# Antibody design against an archaeal (2Fe-2S)-binding protein

A loop tyrosine, set between a proline and a serine-cysteine pair, was the landmark of the site on the target, a (2Fe-2S)-binding protein from Archaea. Nearby lay a short helix and several acidic side chains.

Target sequence: MSDPDTYTLEFVEEGRTIDCAADEYVLDAALEADVEIPYSCLMGICTICSARVEGDIDQSEGAALTEPEIQRGYALTCIGYPRSDLRILTSEGP

Starting antibody Fv: VH: EVQLVESGGGLVQPGGSLRLSCAASGLTLSSSSNRWVRQAPGKGLEWVSLITPTGVIVYADSVKGRFIISRHNSKNILYLQMNSLRAEDTAVYFCARESITGAIDVWGQGTAVTVSA VL: DIQLTQSPSFLSASVGDRVTITCRASQGIGEELAWYQQKPGRAPKLLIYAADNLESGVPSRFSGSGSGTVFTLTISSLQPEDFATYYCQQTLYSRGTFGQGTKLEIK

This is the structural model for those sequences.
């Protein structure tokens, strides 16, 4: 049994569903699919790219969110890799 | 000392092609997002294209399918291949570097493109 | 795309005047707005980033304010070298739209 190479990202407010590889940032996949989501630094040191995310996301490269914020479901899309299908609410930041 | 220098502009007929180049010195293009921004004579600034540090590319709707942005990281050059040119593409084209705040903190001097029969 | 509307489109003022230019966004952009100055025949120059942060090397007579949908650029005491066109730009989304510009002429 192997892990899936690709997950489905649902951008709820934008009404879009796209594919994202497990080794691709969520923000990069969105921009490549012409889904506009907010960002600034692209380095995980600010929260402009944050969204509320349902599912498993690896944002271990980021530093801008507190552990309680991460546990509430917030994620930095600019440096986040999907680890499951994700449901993403881009208007909901911490 | 930090500098972006555009070249490759000129006069071209509708339907023609041009390739613009932007040579950077004193900064590394691949460490930031880079843009092409244009300005038609007597008009305002209009964004054209974006390339991010990871190589993600976005185009304005008015140029999508006709223009191709690319970056040669080791040469530190940004390119804009412009195909199927139209009169409304007539403009000065600026090469631009985005800071981490998203604002453009380095601009080239611009290169003029005129599309005319 | 986010629409940015500047007002006024044209402004004439005297040296020493206080000048205010407004940029209005069609939807909220937080504080993610930049201001640029462009003199005729020249490239734009960054003045203000993130709504109210003065870029290094820009004279302190320039200031910015605002958040959400309404932003202002203020020149506290207009100088002859401030004759230029001023643009706002939203920096929240990749499409980076610009306002239509405000042309400032010195009387």
């Amino acid at each position: 049994m192997s892990d899936p190479d690709t997950y489905t990202l649902e951008f709820v407010e934008e009404g879009r569903t796209i594919d994202c590889a497990a080794d691709e940032y969520v923000l990069d996949a969105a921009l490549e699919a012409d889904v506009e989501i907010p960002y600034s630094c692209l380095m995980g040191i600010c929260t402009i790219c944050s969204a509320r995310v349902e599912g498993d996301i690896d944002q271990s490269e980021g530093a801008a969110l507190t552990e309680p914020e991460i546990q509430r479901g917030y994620a930095l899309t600019c440096i986040g890799y999907p680890r499951s299908d994700l449901r993403i609410l881009t208007s909901e930041g911490p | 000392e930090v500098q972006l220098v555009e070249s490759g502009g000129g006069l071209v007929q509708p339907g023609g092609s041009l390739r613009l180049s932007c040579a950077a010195s004193g900064l590394t293009l691949s460490s930031s997002s880079n843009r092409w921004v244009r300005q038609a004579p007597g008009k305002g600034l209009e964004w054209v294209s974006l390339i991010t540090p990871t190589g993600v590319i976005v185009y304005a709707d008015s140029v999508k399918g006709r223009f191709i942005i690319s970056r040669h990281n080791s040469k530190n050059i940004l390119y804009l291949q412009m195909n199927s040119l139209r009169a409304e593409d007539t403009a000065v084209y600026f090469c631009a570097r985005e800071s981490i705040t998203g604002a453009i903190d380095v601009w080239g001097q611009g290169t003029a493109v005129t599309v005319s029969a | 795309d986010i629409q940015l509307t500047q007002s006024p489109s044209f402004l004439s003022a005297s040296v020493g005047d206080r000048v205010t230019i407004t940029c209005r966004a069609s939807q909220g952009i937080g504080e993610e707005l930049a201001w640029y100055q462009q003199k005729p025949g020249r490239a734009p120059k960054l003045l203000i980033y993130a709504a109210d942060n003065l870029e290094s090397g820009v004279p302190s007579r320039f200031s910015g304010s605002g958040s959400g949908t309404v932003f202002t650029l203020t020149i506290s005491s207009l100088q002859p070298e401030d004759f230029a066109t001023y643009y706002c730009q939203q920096t929240l989304y990749s499409r980076g739209t610009f306002g239509q510009g405000t042309k400032l002429e010195i009387k």

All structures and contacts were predicted, and each binding outcome was computed from those models, not measured. Numbering is sequential along each chain, and antibody residues are marked heavy or light.

In the starting model, light CDR3 ran along target Glu36 to Tyr39, heavy CDR3 met target Ser40 and Cys41, and heavy CDR2 faced target Tyr25 and the helix bearing Asp28, Leu31 and Glu32. Each candidate was compared with its parent sequence, the best design up to that point.

## 1. Histidine in place of heavy Val58

Histidine in place of heavy Val58, in CDR2, was predicted to bind far worse. The valine had only grazed target Leu31, yet with histidine the complex could not be modelled reliably. The ring may have been too bulky for this position, although no dependable contacts were available to show it. Valine stayed.

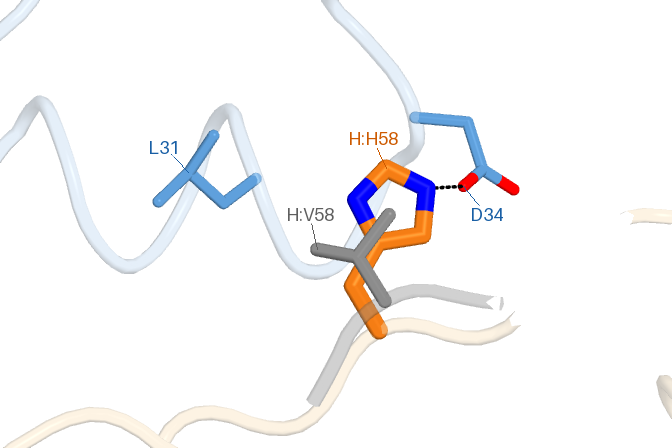
Histidine (orange) in place of heavy Val58 (gray), with target Leu31 and Asp34 in blue. Each close-up shows one of several predicted models, with close polar atoms joined by dashes; a bond that most other predictions lack is treated as absent in the text.

## 2. Phenylalanine in place of light Leu92

Phenylalanine in place of light Leu92, in CDR3, was predicted to be tolerated, scoring about level with the parent sequence. Both residues rested against target Pro38 and made a backbone-to-backbone hydrogen bond with target Tyr39. The proline apparently accepted an aliphatic or an aromatic partner equally, and leucine was retained.

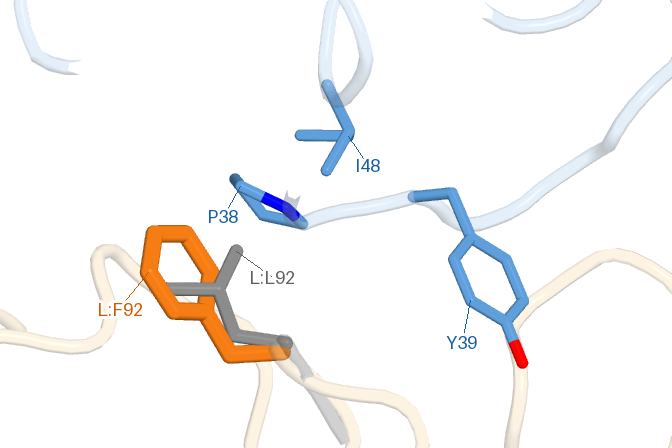
Phenylalanine in place of light Leu92, with target Pro38, Tyr39 and Ile48.

## 3. Threonine in place of heavy Gly102

Threonine in place of heavy Gly102, in CDR3, was predicted to boost binding. Glycine had scarcely reached target Ser40, whereas threonine packed against both Tyr39 and Ser40. Adding a side chain probably filled some space against this target loop, and may also have made the antibody loop less flexible. The gain came despite the loss of a salt bridge between light Arg95 and target Glu36, and the mutation was carried forward.

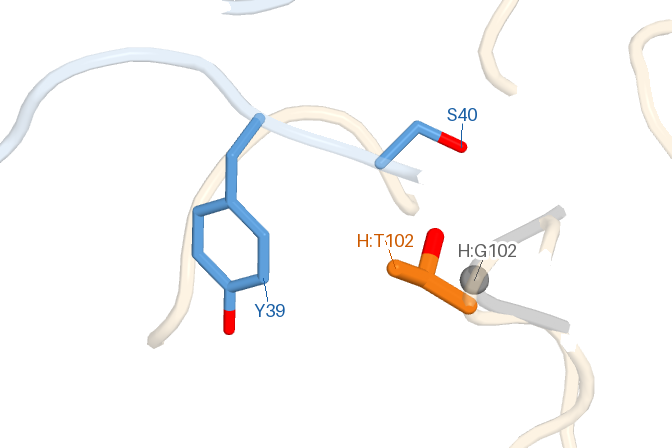
Threonine in place of heavy Gly102, with target Tyr39 and Ser40.

## 4. Leucine in place of heavy Val56

With leucine in place of heavy Val56, in CDR2, the candidate scored far below the parent sequence. Valine had sat against Asp28, Leu31 and Glu32 on the target helix, and the leucine variant yielded no trustworthy binding arrangement. Leucine is also hydrophobic, but it reaches farther and branches later, which suggested a close fit with little room for a different shape. The mutation was dropped.

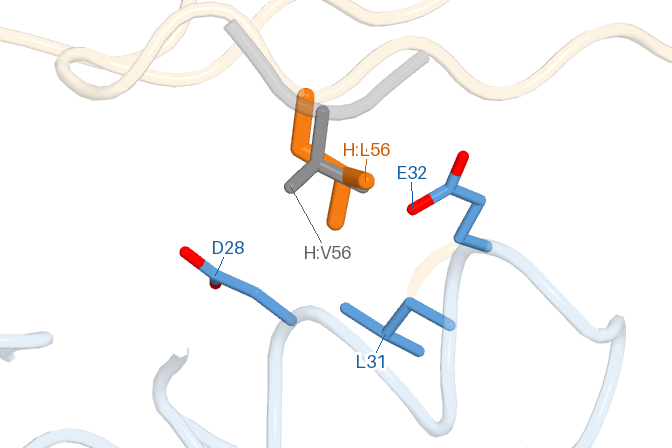
Leucine in place of heavy Val56, with target Asp28, Leu31 and Glu32.

## 5. Arginine in place of heavy Thr54

Arginine in place of heavy Thr54, in CDR2, was predicted to be advantageous. Threonine had leaned on target Tyr25 and hydrogen-bonded to target Asp28. Arginine kept the tyrosine contact, formed a salt bridge with Asp28, and added hydrogen bonds to the target backbone at Leu42 and Cys78. Its length and its positive guanidinium group, which carries several hydrogen-bond donors, seemed well suited to a spot offering both a carboxylate and backbone carbonyls.

Elsewhere, heavy Ile100 gained contact with target Met43, while heavy Val56 lost contact with target Glu32. Arginine joined heavy Thr102 in the parent sequence.

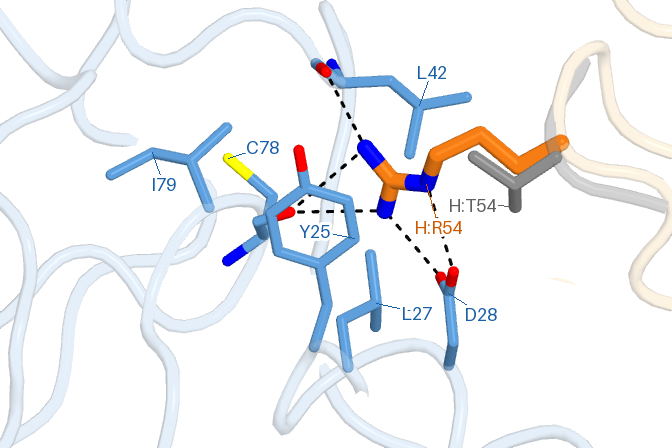
Arginine in place of heavy Thr54, with target Tyr25, Asp28, Leu42 and Cys78 among the residues shown.

## 6. Threonine in place of heavy Val58

Threonine in place of heavy Val58 left predicted binding essentially unchanged. Like valine, it made only glancing contact with target Leu31. The two side chains have nearly the same size and branching, so the position appeared to accept a hydroxyl group when the shape was preserved. The parent sequence kept valine.

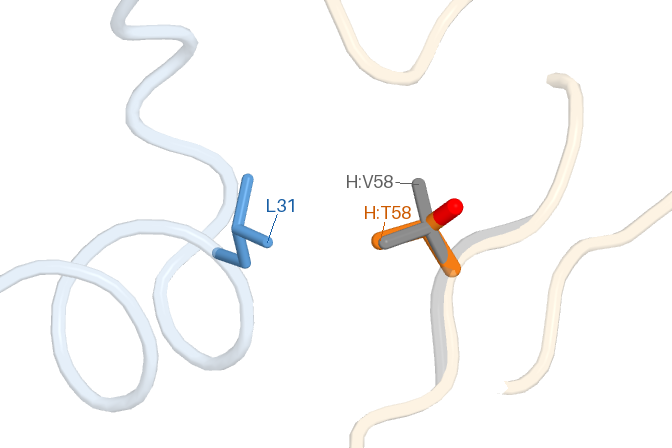
Threonine in place of heavy Val58, with target Leu31.

## 7. Tyrosine in place of heavy Val58

Tyrosine in place of heavy Val58 was predicted to be severely damaging. Where the valine design had brushed target Leu31, this candidate could not be placed on the target with confidence, and it was discarded. Taken with the histidine and threonine results, this pointed to ring size as a likelier problem than polarity.

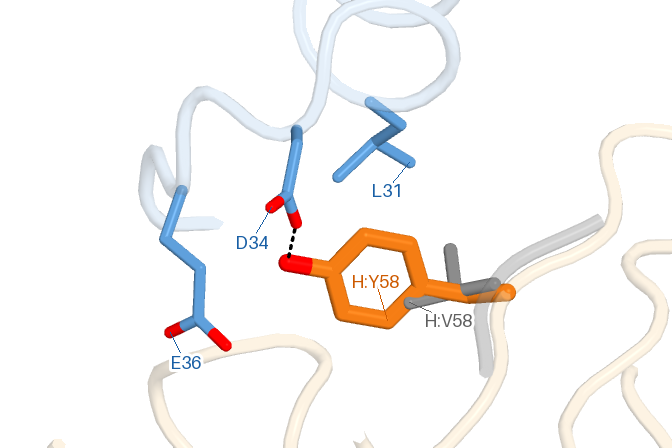
Tyrosine in place of heavy Val58, with target Leu31, Asp34 and Glu36.

## 8. Tryptophan in place of light Tyr93

Tryptophan in place of light Tyr93, in CDR3, was predicted to diminish binding. Either ring lay against target Glu36, Ile37 and Pro38, so the larger one found no additional partner. In the other chain, heavy Ile100 lost its contact with target Met43. That could reflect a small shift in how the antibody sat, but the local contacts did not explain the decline. Tyrosine was kept.

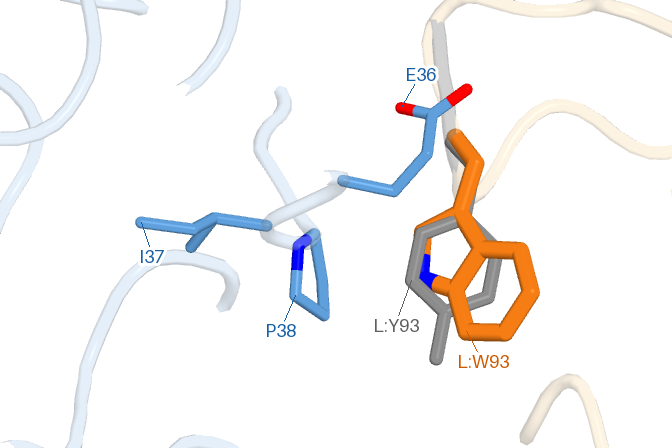
Tryptophan in place of light Tyr93, with target Glu36, Ile37 and Pro38.

## 9. Arginine in place of light Gly30

The candidate with arginine in place of light Gly30, in CDR1, was predicted to bind better. Glycine had made no consistent contact with the target. Arginine reached across to lie against target Pro38 and hydrogen-bond to the backbone of target Ile48. No salt bridge appeared, so the benefit plausibly came from a long side chain that could pack along its length and donate a hydrogen bond at its tip. This mutation entered the parent sequence alongside heavy Arg54 and Thr102.

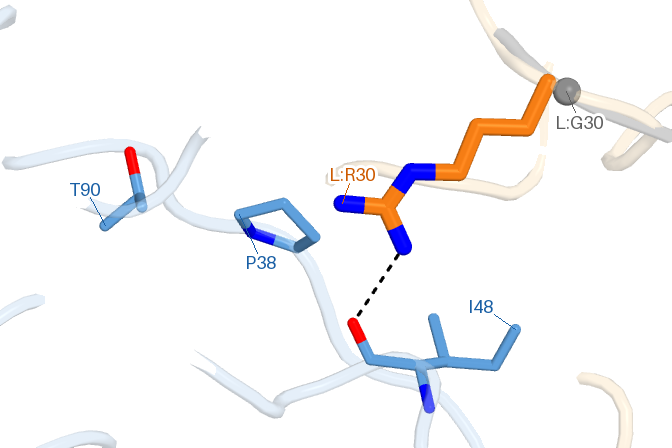
Arginine in place of light Gly30, with target Pro38, Ile48 and Thr90.

## 10. Arginine in place of heavy Thr102

Arginine in place of heavy Thr102 scored about the same as the parent sequence. In that parent, threonine packed only against target Ser40. Arginine touched both Tyr39 and Ser40 and hydrogen-bonded to the Tyr39 backbone. The cost of ordering and partly burying a long, charged side chain may have offset the added contacts. Threonine remained.

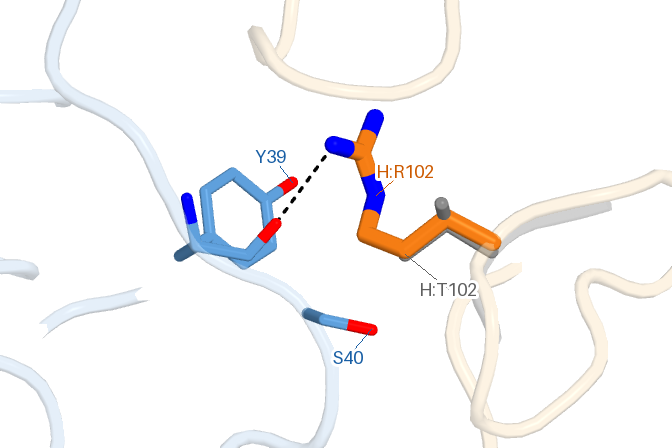
Arginine in place of heavy Thr102, with target Tyr39 and Ser40.

## 11. Serine in place of heavy Thr102

Serine in place of heavy Thr102 was predicted to be tolerated, with no clear gain, and was not adopted. Threonine's packing against target Ser40 gave way to a hydrogen bond with that residue's backbone, and heavy Ile100 regained a backbone-to-backbone hydrogen bond with target Cys41. Since serine, threonine and arginine fared alike, replacing glycine seemed to matter more than the choice among them.

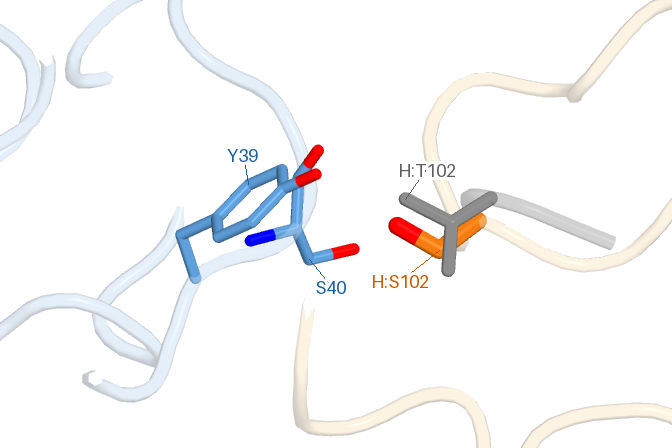
Serine in place of heavy Thr102, with target Tyr39 and Ser40.

## 12. Asparagine in place of light Thr91

Asparagine in place of light Thr91, in CDR3, was predicted to be neutral. Both residues only skimmed target Tyr39. Exchanging one small polar side chain for another so loosely engaged presumably offered little to gain or lose, and the parent sequence stood.

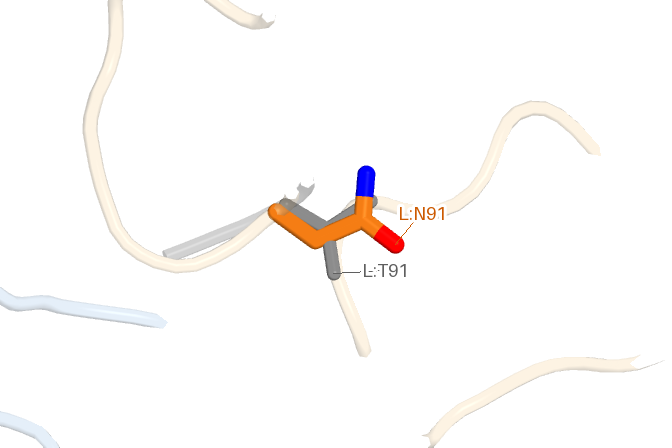
Asparagine in place of light Thr91, with no target residue close enough to be drawn.

## 13. Tyrosine in place of heavy Val56

Tyrosine in place of heavy Val56 was predicted to diminish binding sharply. Valine had fitted against target Asp28 and Leu31, while tyrosine kept only the Leu31 contact. Light Glu32 regained contact with target Ile48, but this did not rescue the candidate. As with leucine, a larger side chain seemed unable to settle against the helix as valine did, and the mutation was rejected.

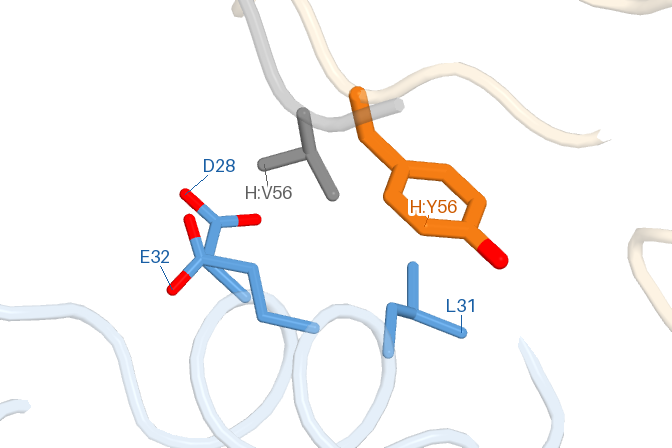
Tyrosine in place of heavy Val56, with target Asp28, Leu31 and Glu32.

## 14. Alanine in place of light Leu92

Alanine in place of light Leu92 scored below the parent sequence. The backbone hydrogen bond with target Tyr39 survived, but the short side chain no longer reached target Pro38. Light Arg30 also lost its contact with that proline, although light Glu32 picked up target Ile48. Given that phenylalanine had been tolerated, the position appeared to need enough hydrophobic bulk to cover the proline, and perhaps to support the nearby arginine. Leucine stayed.

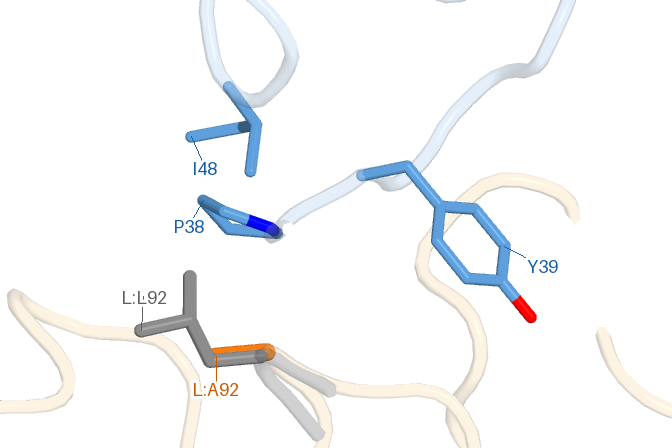
Alanine in place of light Leu92, with target Pro38, Tyr39 and Ile48.

## 15. Phenylalanine in place of heavy Val58

With phenylalanine in place of heavy Val58, the antibody was predicted to bind much worse. Contact with target Leu31 remained marginal, and light Arg95 recovered its salt bridge with target Glu36, so the contacts did not account for the loss. Histidine, tyrosine and phenylalanine had all fared badly here, possibly because a ring disturbed the antibody's own packing around heavy CDR2. Valine was again retained.

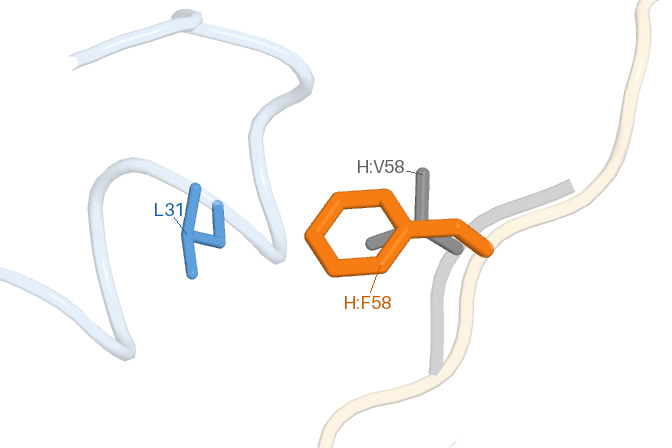
Phenylalanine in place of heavy Val58, with target Leu31.

## 16. Phenylalanine in place of light Arg30

Phenylalanine in place of light Arg30 was predicted to be damaging. Both the packing against target Pro38 and the hydrogen bond to the target Ile48 backbone disappeared, and the ring found no lasting partner. Phenylalanine lacks arginine's flexible reach and side-chain donors, which probably explained the decline. The salt bridge from light Arg95 to target Glu36 returned without making up the difference, and arginine was kept.

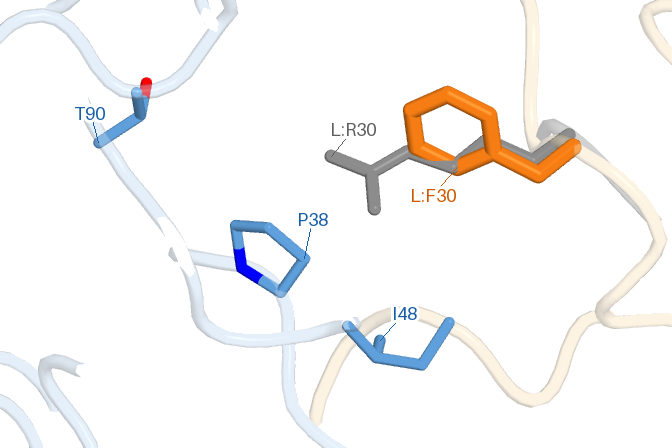
Phenylalanine in place of light Arg30, with target Pro38, Ile48 and Thr90.

## 17. Glutamate in place of heavy Arg54

Glutamate in place of heavy Arg54 scored far below the parent sequence. The salt bridge with target Asp28 was replaced by two negative charges close together, and the contacts with target Tyr25, Leu42 and Cys78 were lost. Heavy Ile100 gained a backbone hydrogen bond with target Cys41, and heavy Thr102 gained contact with target Tyr39. Charge repulsion and the loss of arginine's contacts most likely outweighed both, and the mutation was not carried forward.

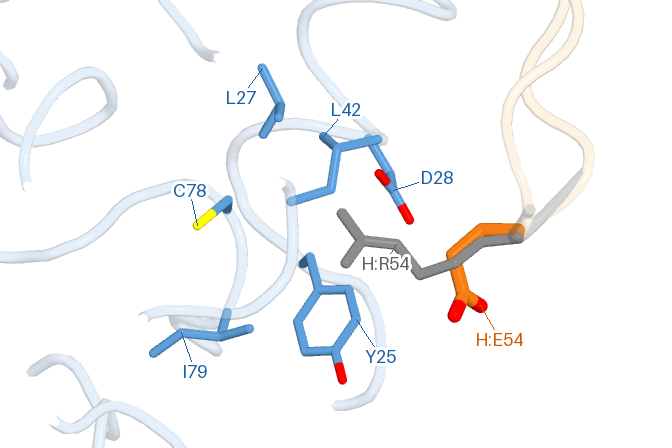
Glutamate in place of heavy Arg54, with target Tyr25, Asp28, Leu42 and Cys78 among the residues shown.

## The resulting design and what the predictions favored

The best design was candidate 9, which combined arginine in place of heavy Thr54, threonine in place of heavy Gly102 and arginine in place of light Gly30. It was predicted to bind far better than the starting antibody, and its interface was modelled with confidence.

Final antibody Fv: VH: EVQLVESGGGLVQPGGSLRLSCAASGLTLSSSSNRWVRQAPGKGLEWVSLITPRGVIVYADSVKGRFIISRHNSKNILYLQMNSLRAEDTAVYFCARESITTAIDVWGQGTAVTVSA VL: DIQLTQSPSFLSASVGDRVTITCRASQGIREELAWYQQKPGRAPKLLIYAADNLESGVPSRFSGSGSGTVFTLTISSLQPEDFATYYCQQTLYSRGTFGQGTKLEIK

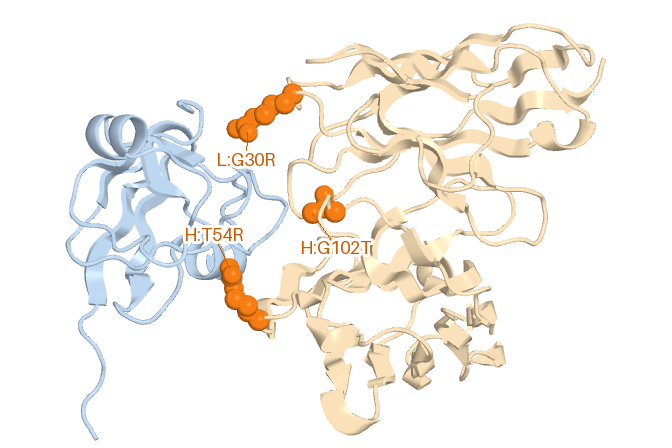
The whole final complex, with the target in pale blue, the antibody in pale orange and the side chains that differ from the start as orange spheres.

The predictions favored long hydrogen-bond donors at two positions. Arginine at heavy 54 paired with target Asp28 and reached the backbone at Leu42 and Cys78, while arginine at light 30 spanned target Pro38 and the Ile48 backbone. At heavy 102, beside target Ser40, threonine improved on glycine, and serine or arginine served about as well.

Light CDR3 carried the contact along target Glu36 to Tyr39. There the models preferred a sizeable hydrophobic residue at light 92, either leucine or phenylalanine, and tyrosine over tryptophan at light 93. Light Ser94 and Arg95 hydrogen-bonded to target Glu36, heavy Ile100 engaged target Ser40 and Cys41, heavy Pro53 touched target Leu42, and heavy Lys64 formed a salt bridge with target Asp34. None of these was mutated, so their side-chain preferences remained untested.

Facing the target helix, the predictions favored compact, beta-branched residues: valine at heavy 56, and valine or threonine at heavy 58. They weighed against phenylalanine at light 30 and alanine at light 92, and most strongly against larger side chains at heavy 56, rings at heavy 58 and a negative charge at heavy 54.